Side-chain edits in a minibinder against a Bifidobacterium PIN domain-containing protein

A surface that mixes exposed hydrocarbon with charged groups poses a chemical problem: a binder must cover the nonpolar side chains without stranding the charges away from water. The target, a PIN domain-containing protein from Bifidobacterium, presented such a site, largely helical, with phenylalanines, leucines and valines lying among glutamates and arginines.

Target sequence: MTDVSMQRILLDTNVLLDYLLHRDDHAKMAEAVMELGAKNNITLLCASLSLKDIAYLSSSAIRREFKPNESEVENFTRGFLSSRVPWRCIEQVKEMCDIVAVDESTCDKAFSLQKRHRDFEDDLIIVAAQQSGANCVVTSDAELISHFPEYCKTPAEIVAALE

Starting design, a 74-residue minibinder: MNEAEERAKIARLAREARAQIDEHEFNGQSPEMAAFLRDSVDDAEVLFDNAIRKGASPTYINVIFEFTEWLGSQ

Predicted complex (target, then binder):
């Protein structure tokens, strides 16, 4: 029995990165959110600005696999991975999520949230979610949750609600 | 795909890549390029092991598979 109020959920950047890059408990929880979302016909959303961070951070994950003073072979390998991994991550997000806009109105409203929550990127995510009709934002960020407690939910809370 | 299946896949792709590199060298590709490509296949297997131990996702592992196949096509 699905809660009618949870039809559209926006996944924050770190929840998406957990799914895309890892296999740990956080990644398993992110995967569960996505599987239960699909099973319950919930629309998964991603803010367009998150794709930029996903491209950058997936590339940074590749760089952590290689040390300074890399051999010519290691540089060759890294070059190939850097050319493909970020794009595969973006492709997966576009397949799983509807991408939602961030425009001037989003920025103006996010700027006005400074006193409630000081991180502009997080504020952009909150406003993009509101403007796209999301019922909640899925995040593990405790500070963000504390500032928007009726709108932000952890992956575990989503899984519990949908199981 | 579980880890055992992923390990079997990288082993197969590495064998196939090495066979293709041997064929290209037999058909006239420079020994220096062939050696570089073989070293790159070795590096892909090391990278795979490191990625598995660090808990890398299927997305990352699949790009390593793609790289290994691509090496054989060079």
């Amino acid at each position: 029995m699905t809660d009618v109020s949870m039809q559209r959920i926006l996944l924050d950047t770190n929840v998406l990165l957990d799914y895309l890059l890892h296999r740990d408990d956080h990644a398993k929880m992110a995967e569960a959110v996505m599987e239960l979302g699909a099973k319950n016909n919930i629309t998964l959303l991603c803010a367009s600005l998150s794709l930029k961070d996903i491209a950058y951070l997936s590339s940074s994950a590749i760089r952590r696999e290689f040390k300074p003073n890399e051999s010519e072979v290691e540089n060759f390998t890294r070059g190939f991975l850097s050319s493909r991994v970020p794009w595969r991550c973006i492709e997966q997000v576009k397949e799983m999520c509807d991408i939602v806009a961030v425009d001037e109105s989003t920025c103006d409203k996010a700027f006005s949230l400074q006193k409630r929550h000081r991180d502009f990127e997080d504020d952009l995510i909150i406003v993009a979610a509101q403007q796209s009709g999301a019922n909640c934002v899925v995040t593990s960020d405790a500070e963000l949750i504390s500032h928007f407690p009726e709108y932000c939910k952890t992956p575990a809370e989503i899984v519990a609600a949908l199981e | 795909m579980n880890e055992a299946e992923e390990r079997a896949k990288i082993a197969r792709l590495a064998r196939e890549a090495r066979a293709q590199i041997d064929e290209h060298e037999f058909n006239g590709q420079s020994p220096e390029m062939a050696a570089f490509l073989r070293d790159s296949v070795d590096d892909a297997e090391v990278l795979f092991d490191n990625a598995i131990r660090k808990g890398a996702s299927p997305t990352y592992i699949n790009v390593i598979f793609e790289f290994t196949e691509w090496l054989g096509s060079q």

All structures and binding effects described here were computed rather than measured.

In the starting model, binder helix 2 lay against target residues from E65 to L81, and helix 3 against those from F76 to Q92. The loop between these helices met the target's L20 to R23. Each mutant was made from the working design, the best sequence up to that point, and its edits were carried forward only if it improved on that design.

1. The S40Y mutant, modelled in complex with the target, was seemingly a weaker binder than the starting design. S40, on binder helix 2, had rested against target F76. With tyrosine there, the binder could not be placed reliably, so the new contacts were unknown. The space beside F76 may have been too tight for another ring.

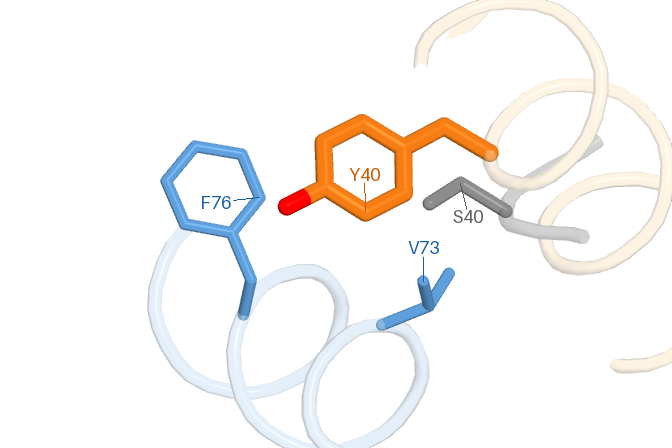
S40Y near target V73 and F76, with the old side chain in gray, the new one in orange and target residues in blue. Only one of the repeated predictions is pictured each time, with dashes for its possible hydrogen bonds; the text goes by what most predictions agree on, which may be fewer bonds.

2. All told, the K54L mutant was predicted to bind the target more weakly. K54, on helix 2, had formed a salt bridge with target E65. The mutant gave no dependable model of the complex, but leucine cannot pair with a carboxylate, making the missing charge a likely cause.

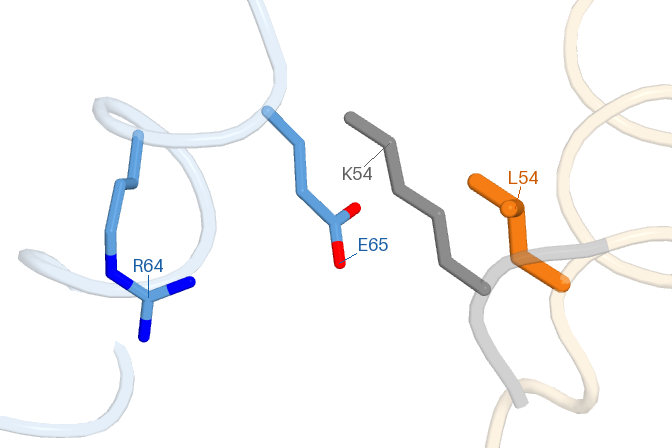
K54L with target R64 and E65.

3. The binder with A56E was expected to bind far less avidly than the working design. A56, in the binder's loop, had hydrogen-bonded through its backbone to target R23. Glutamate offers the same backbone groups, and the mutant's placement was uncertain, so the contacts did not explain the loss. Repulsion from nearby target E65 was one possibility.

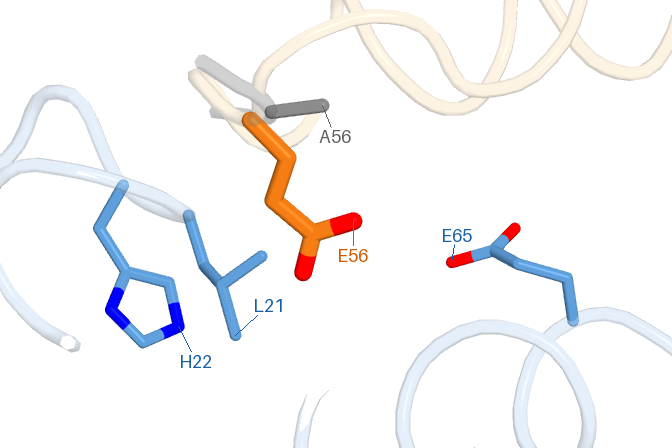
A56E laid onto the earlier design's pose, with target L21, H22 and E65.

4. As long as E66F was included, the binder was predicted to underperform the working design by a wide margin. E66, on binder helix 3, had touched target F80 and formed salt bridges with target R84 and R88. No trustworthy arrangement emerged for the mutant. Phenylalanine could in principle lie against F80, but probably could not compensate for abandoning the arginines.

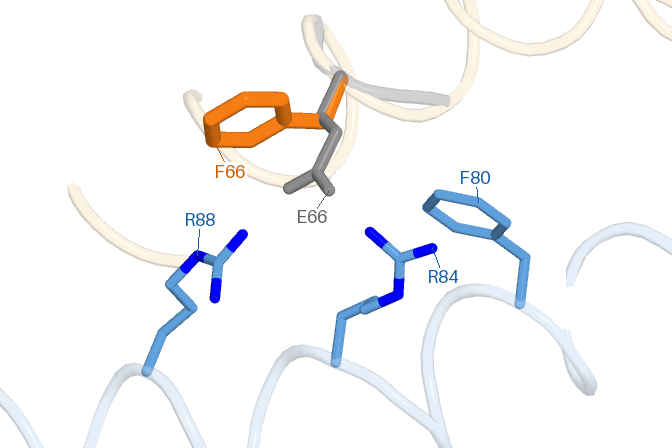
E66F laid onto the earlier design's pose, with target F80, R84 and R88.

5. The P58V mutant, modelled with the target, seemed about the same as a binder. P58, at the start of helix 3, had leaned on target R23, whereas valine only grazed it. That contact apparently contributed little, and the working design kept its proline.

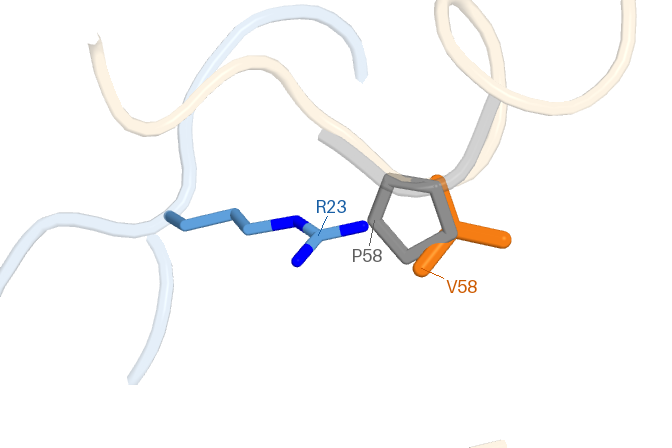
P58V with target R23.

6. Overall, the E6Q mutant was computed to bind the target more strongly. E6, on binder helix 1, had formed a salt bridge with target R23, while glutamine made no lasting contact. The binder's loop also changed partners: G55 and A56 lost their backbone hydrogen bonds to target R23, S57 lost its backbone bond to target L21, and G55 gained one to target H22. The loop may have settled more comfortably, although the contacts alone did not explain the gain. E6Q was carried forward.

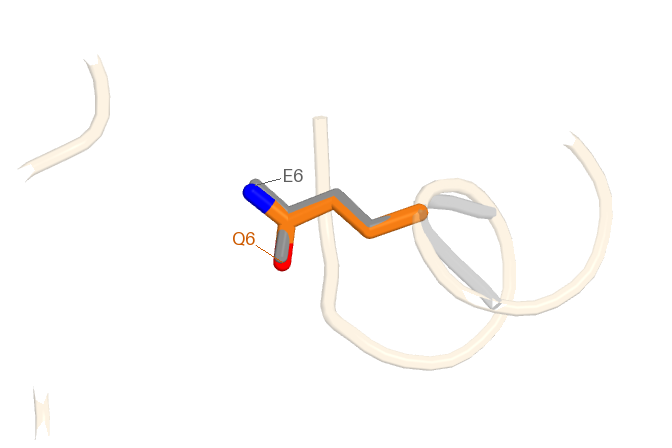
E6Q with the old binder laid onto the new pose and no target residue close enough to be drawn.

7. The binder with E66A was expected to hold the target far less avidly than the working design. Alanine removed the carboxylate that had paired with target R84 and R88, and the complex could not be modelled with confidence. Since both a large and a small nonpolar replacement had fared badly, lost charge was a better explanation than size.

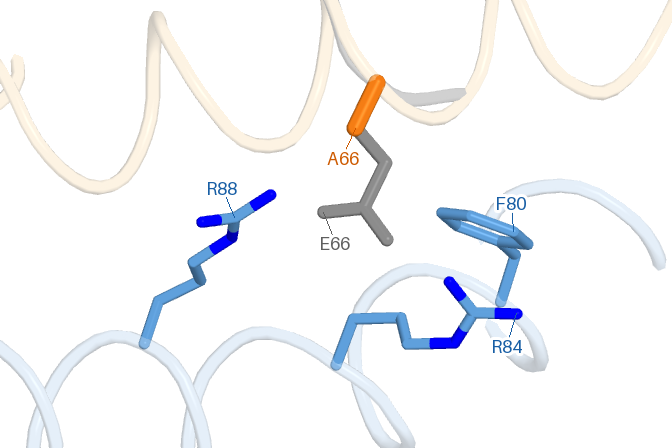
E66A laid onto the earlier design's pose, with target F80, R84 and R88.

8. With F36L+L71V included, the binder was predicted to fall far short of the working design. F36 on helix 2 had covered target E72, V73 and F76, and L71 on helix 3 had also met F76. The mutant's position on the target was unresolved. Both edits shortened side chains around the same ring and may have left it exposed, but their effects could not be separated.

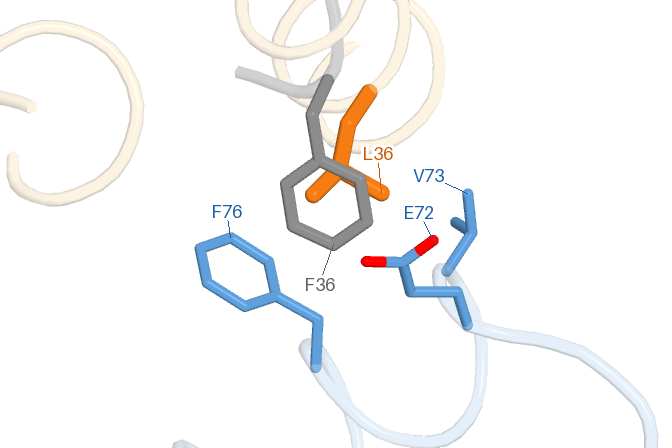
F36L with target E72, V73 and F76.

9. The D43Y mutant, modelled in the complex, was seemingly a far stronger binder. D43, on helix 2, had touched target V73 and hydrogen-bonded to target T77, but sat close to the like charge of target E74. Tyrosine lay against all of these and reached target F66 as well. Relieving the repulsion while burying more nonpolar surface probably outweighed the lost hydrogen bond. D43Y joined the working design.

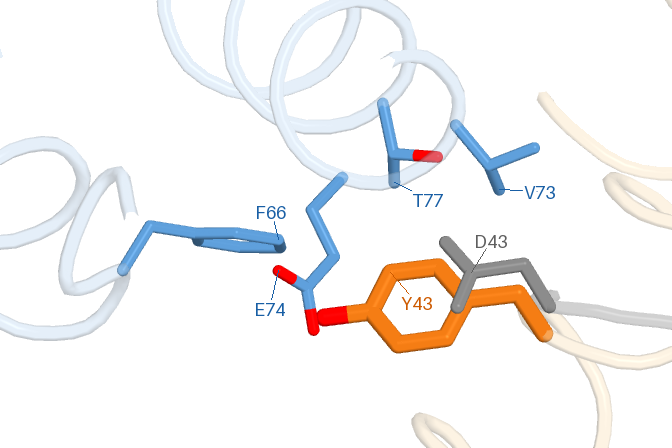
D43Y with target F66, V73, E74 and T77.

10. All told, the W70D mutant was predicted to bind more strongly. W70, on helix 3, had contacted target F76 and F80, whereas aspartate retained only F80. Reduced packing did not account for an improvement, but the new negative charge may have been attracted to nearby target R84. W70D was kept.

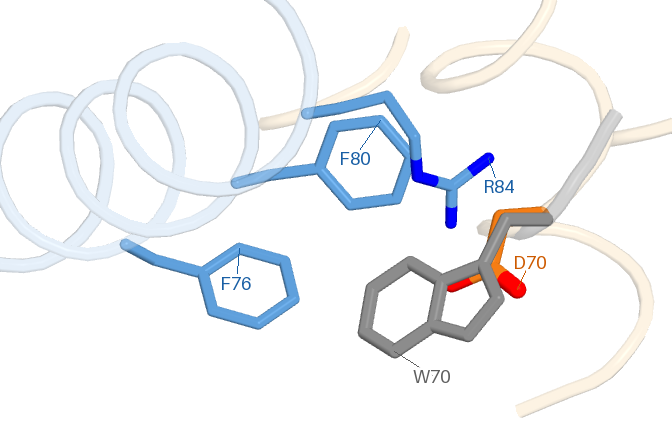
W70D with target F76, F80 and R84.

11. The binder with V63M was expected to bind much less avidly than the working design. V63, on helix 3, had nestled among target F80, L81, R84, V85 and R88. Methionine, despite its greater length, lost F80 and L81. This suggested a shallow hollow that suited a compact, branched hydrocarbon and could not seat a long, flexible one.

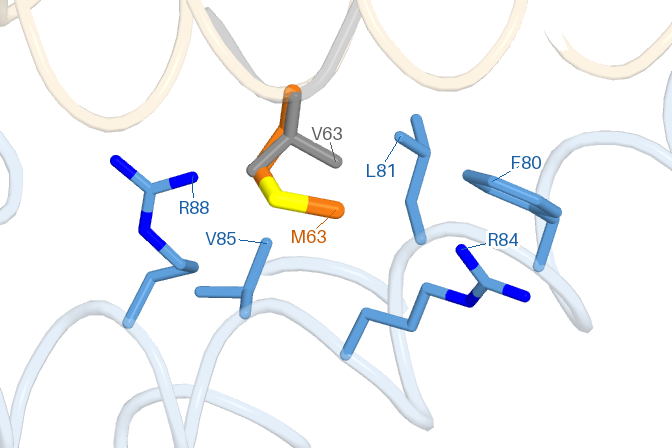
V63M with target F80, L81, R84, V85 and R88.

12. As long as F36I+Y43K was included, the binder was predicted to lag far behind the working design. On helix 2, isoleucine kept target E72 and F76 but lost V73. Lysine formed a salt bridge with target E74 and still touched V73, but gave up target F66 and T77. Contacts also shifted elsewhere, with binder S57 losing its packing against target L21 and H22. The new ion pair apparently could not replace the aromatic surface, though neither edit could be blamed alone.

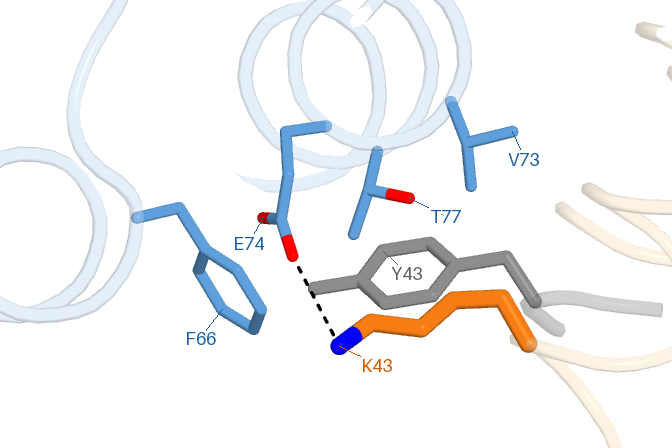
Y43K with target F66, V73, E74 and T77.

13. The T59Y mutant, modelled with the target, appeared to be a far weaker binder. T59, early in helix 3, had touched target R88 and hydrogen-bonded to target Q92. Tyrosine hydrogen-bonded to target Y19 and Q92 and lay against L20 and Q92, but both it and binder V63 lost contact with R88. The bulky ring may have disturbed the seating of the helix, at a cost that added hydrogen bonding could not repay.

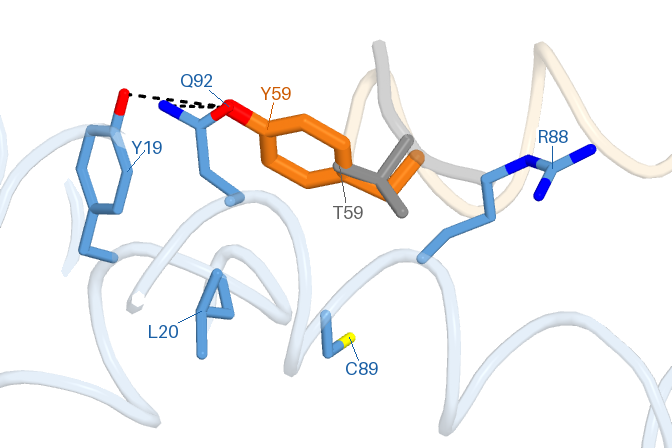
T59Y with target Y19, L20, R88, C89 and Q92.

14. On balance, the L47V mutant was computed to bind more strongly. L47, on helix 2, had only brushed target T77 and L81 in the working design, whereas valine settled against target F66. Binder I64 and F67 both gained contact with target L81, while binder E66 left target F80. The smaller side chain perhaps let the neighbouring helix fit more closely. L47V was carried forward.

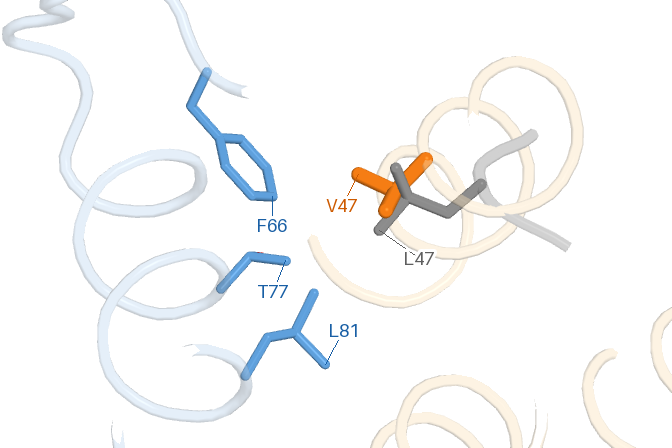
L47V with target F66, T77 and L81.

15. The binder with Y60T was expected to bind far less avidly than the working design. Y60, on helix 3, had spanned target I62, L81 and V85, and threonine no longer reached I62. The whole binder shifted, gaining contacts through Y43, V46 and V47 but drawing F36 away from target E72, V73 and F76. The large ring at position 60 therefore seemed to help set the binder's orientation.

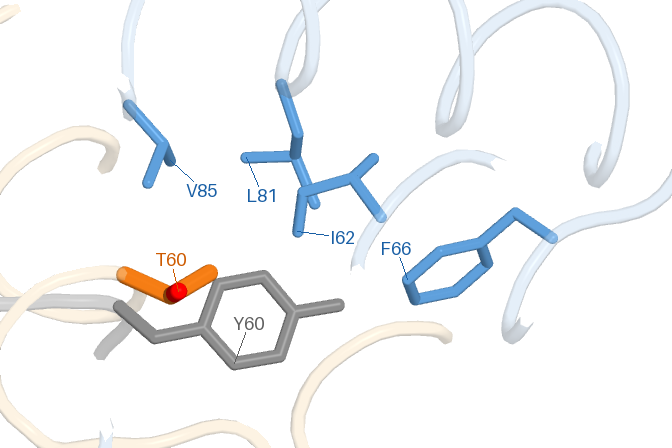
Y60T with target I62, F66, L81 and V85.

16. With T59I+F67Y included, the binder was predicted to outbind the working design. Both edits lay on helix 3. Isoleucine gave up the hydrogen bond to target Q92 but fitted against target L20, R88, C89 and Q92, preserving the R88 contact that tyrosine had lost. Y67 retained phenylalanine's contacts with target F76, T77, F80 and L81 and added a hydrogen bond to T77. Binder P58 also met target H22. Either modest enlargement could have supplied the gain, and both were kept.

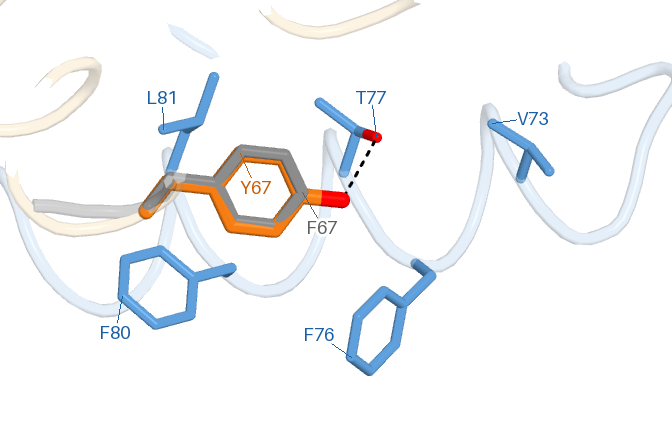
F67Y with target V73, F76, T77, F80 and L81.

17. The S57E+I64V mutant, modelled in the complex, was seemingly a much weaker binder. In the loop, S57 had hydrogen-bonded to the backbone of target L20. Glutamate bonded to target H22 instead and approached the like charge of target E31. On helix 3, valine scarcely reached target L81, which I64 had contacted. Other losses included the salt bridge from binder E66 to target R88. Repulsion and looser packing were both plausible causes.

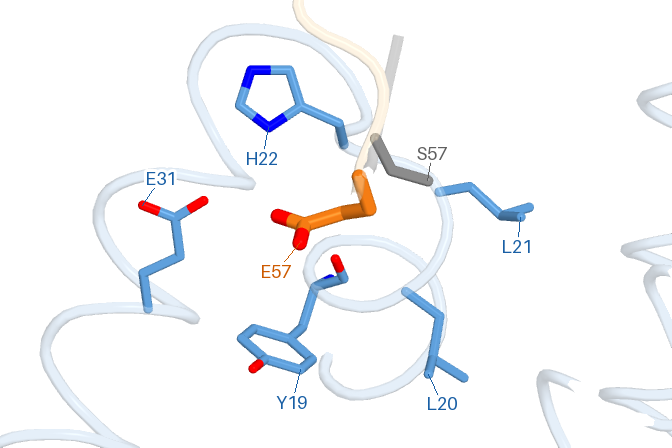
S57E with target Y19, L20, L21, H22 and E31.

18. All told, the S57Y+V63D mutant was predicted to bind far more weakly, and no reliable binding geometry was found. Tyrosine may have crowded the place where serine had fitted against target L20, L21 and H22. Aspartate would have brought a charge against target L81 and V85, a costly burial even with arginines nearby. The share of each edit remained unknown.

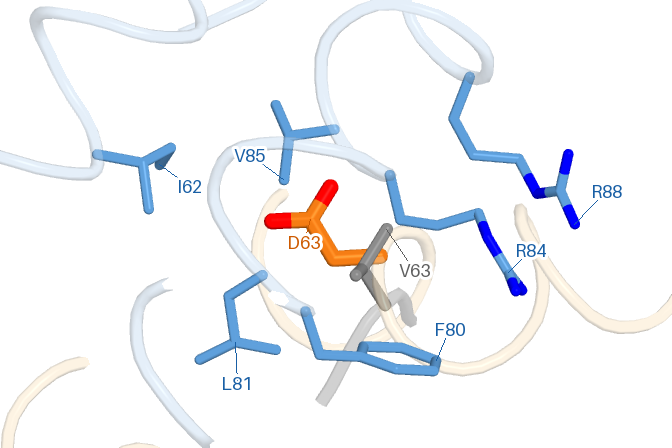
V63D laid onto the earlier design's pose, with target I62, F80, L81, R84, V85 and R88.

The best design overall was mutant 16, which carried E6Q+D43Y+L47V+T59I+F67Y+W70D. It was predicted to bind far more strongly than the starting design, and its interface was modelled with confidence.

Final sequence: MNEAEQRAKIARLAREARAQIDEHEFNGQSPEMAAFLRDSVDYAEVVFDNAIRKGASPIYINVIFEYTEDLGSQ

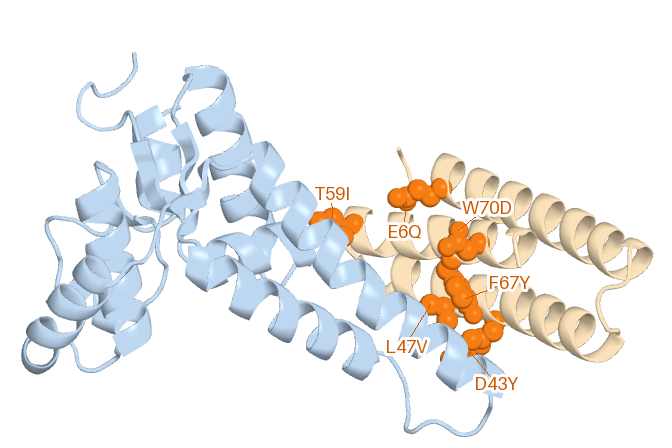
The whole final complex, with the target in pale blue, the binder in pale orange and side chains that differ from the start as orange spheres.

The predictions favored a nonpolar core with closely matched side-chain sizes. On binder helix 2, this meant aromatic rings at 36 and 43 around target V73, and a small valine at 47 against target F66. On helix 3, it meant a large ring at 60, a compact valine at 63 and an aromatic residue at 67, all meeting target L81 alongside binder I64. Isoleucine at 59 and tyrosine at 67 were favored as a pair, while the evidence for F36, S57, I64 and L71 came only from combined edits.

Around that core, the predictions favored complementary charges: binder K54 for target E65, binder E66 for target R84 and R88, and binder D70, which also formed a salt bridge with R84 in the final model. Neutral glutamine was nevertheless preferred at binder position 6, and the loop fared best with small residues at 56 and 57. The models argued against acidic groups near target E74 or E31, nonpolar replacements at binder 54 and 66, tyrosine at 40 or 59, a longer or charged side chain at 63, and loss of the ring at 60.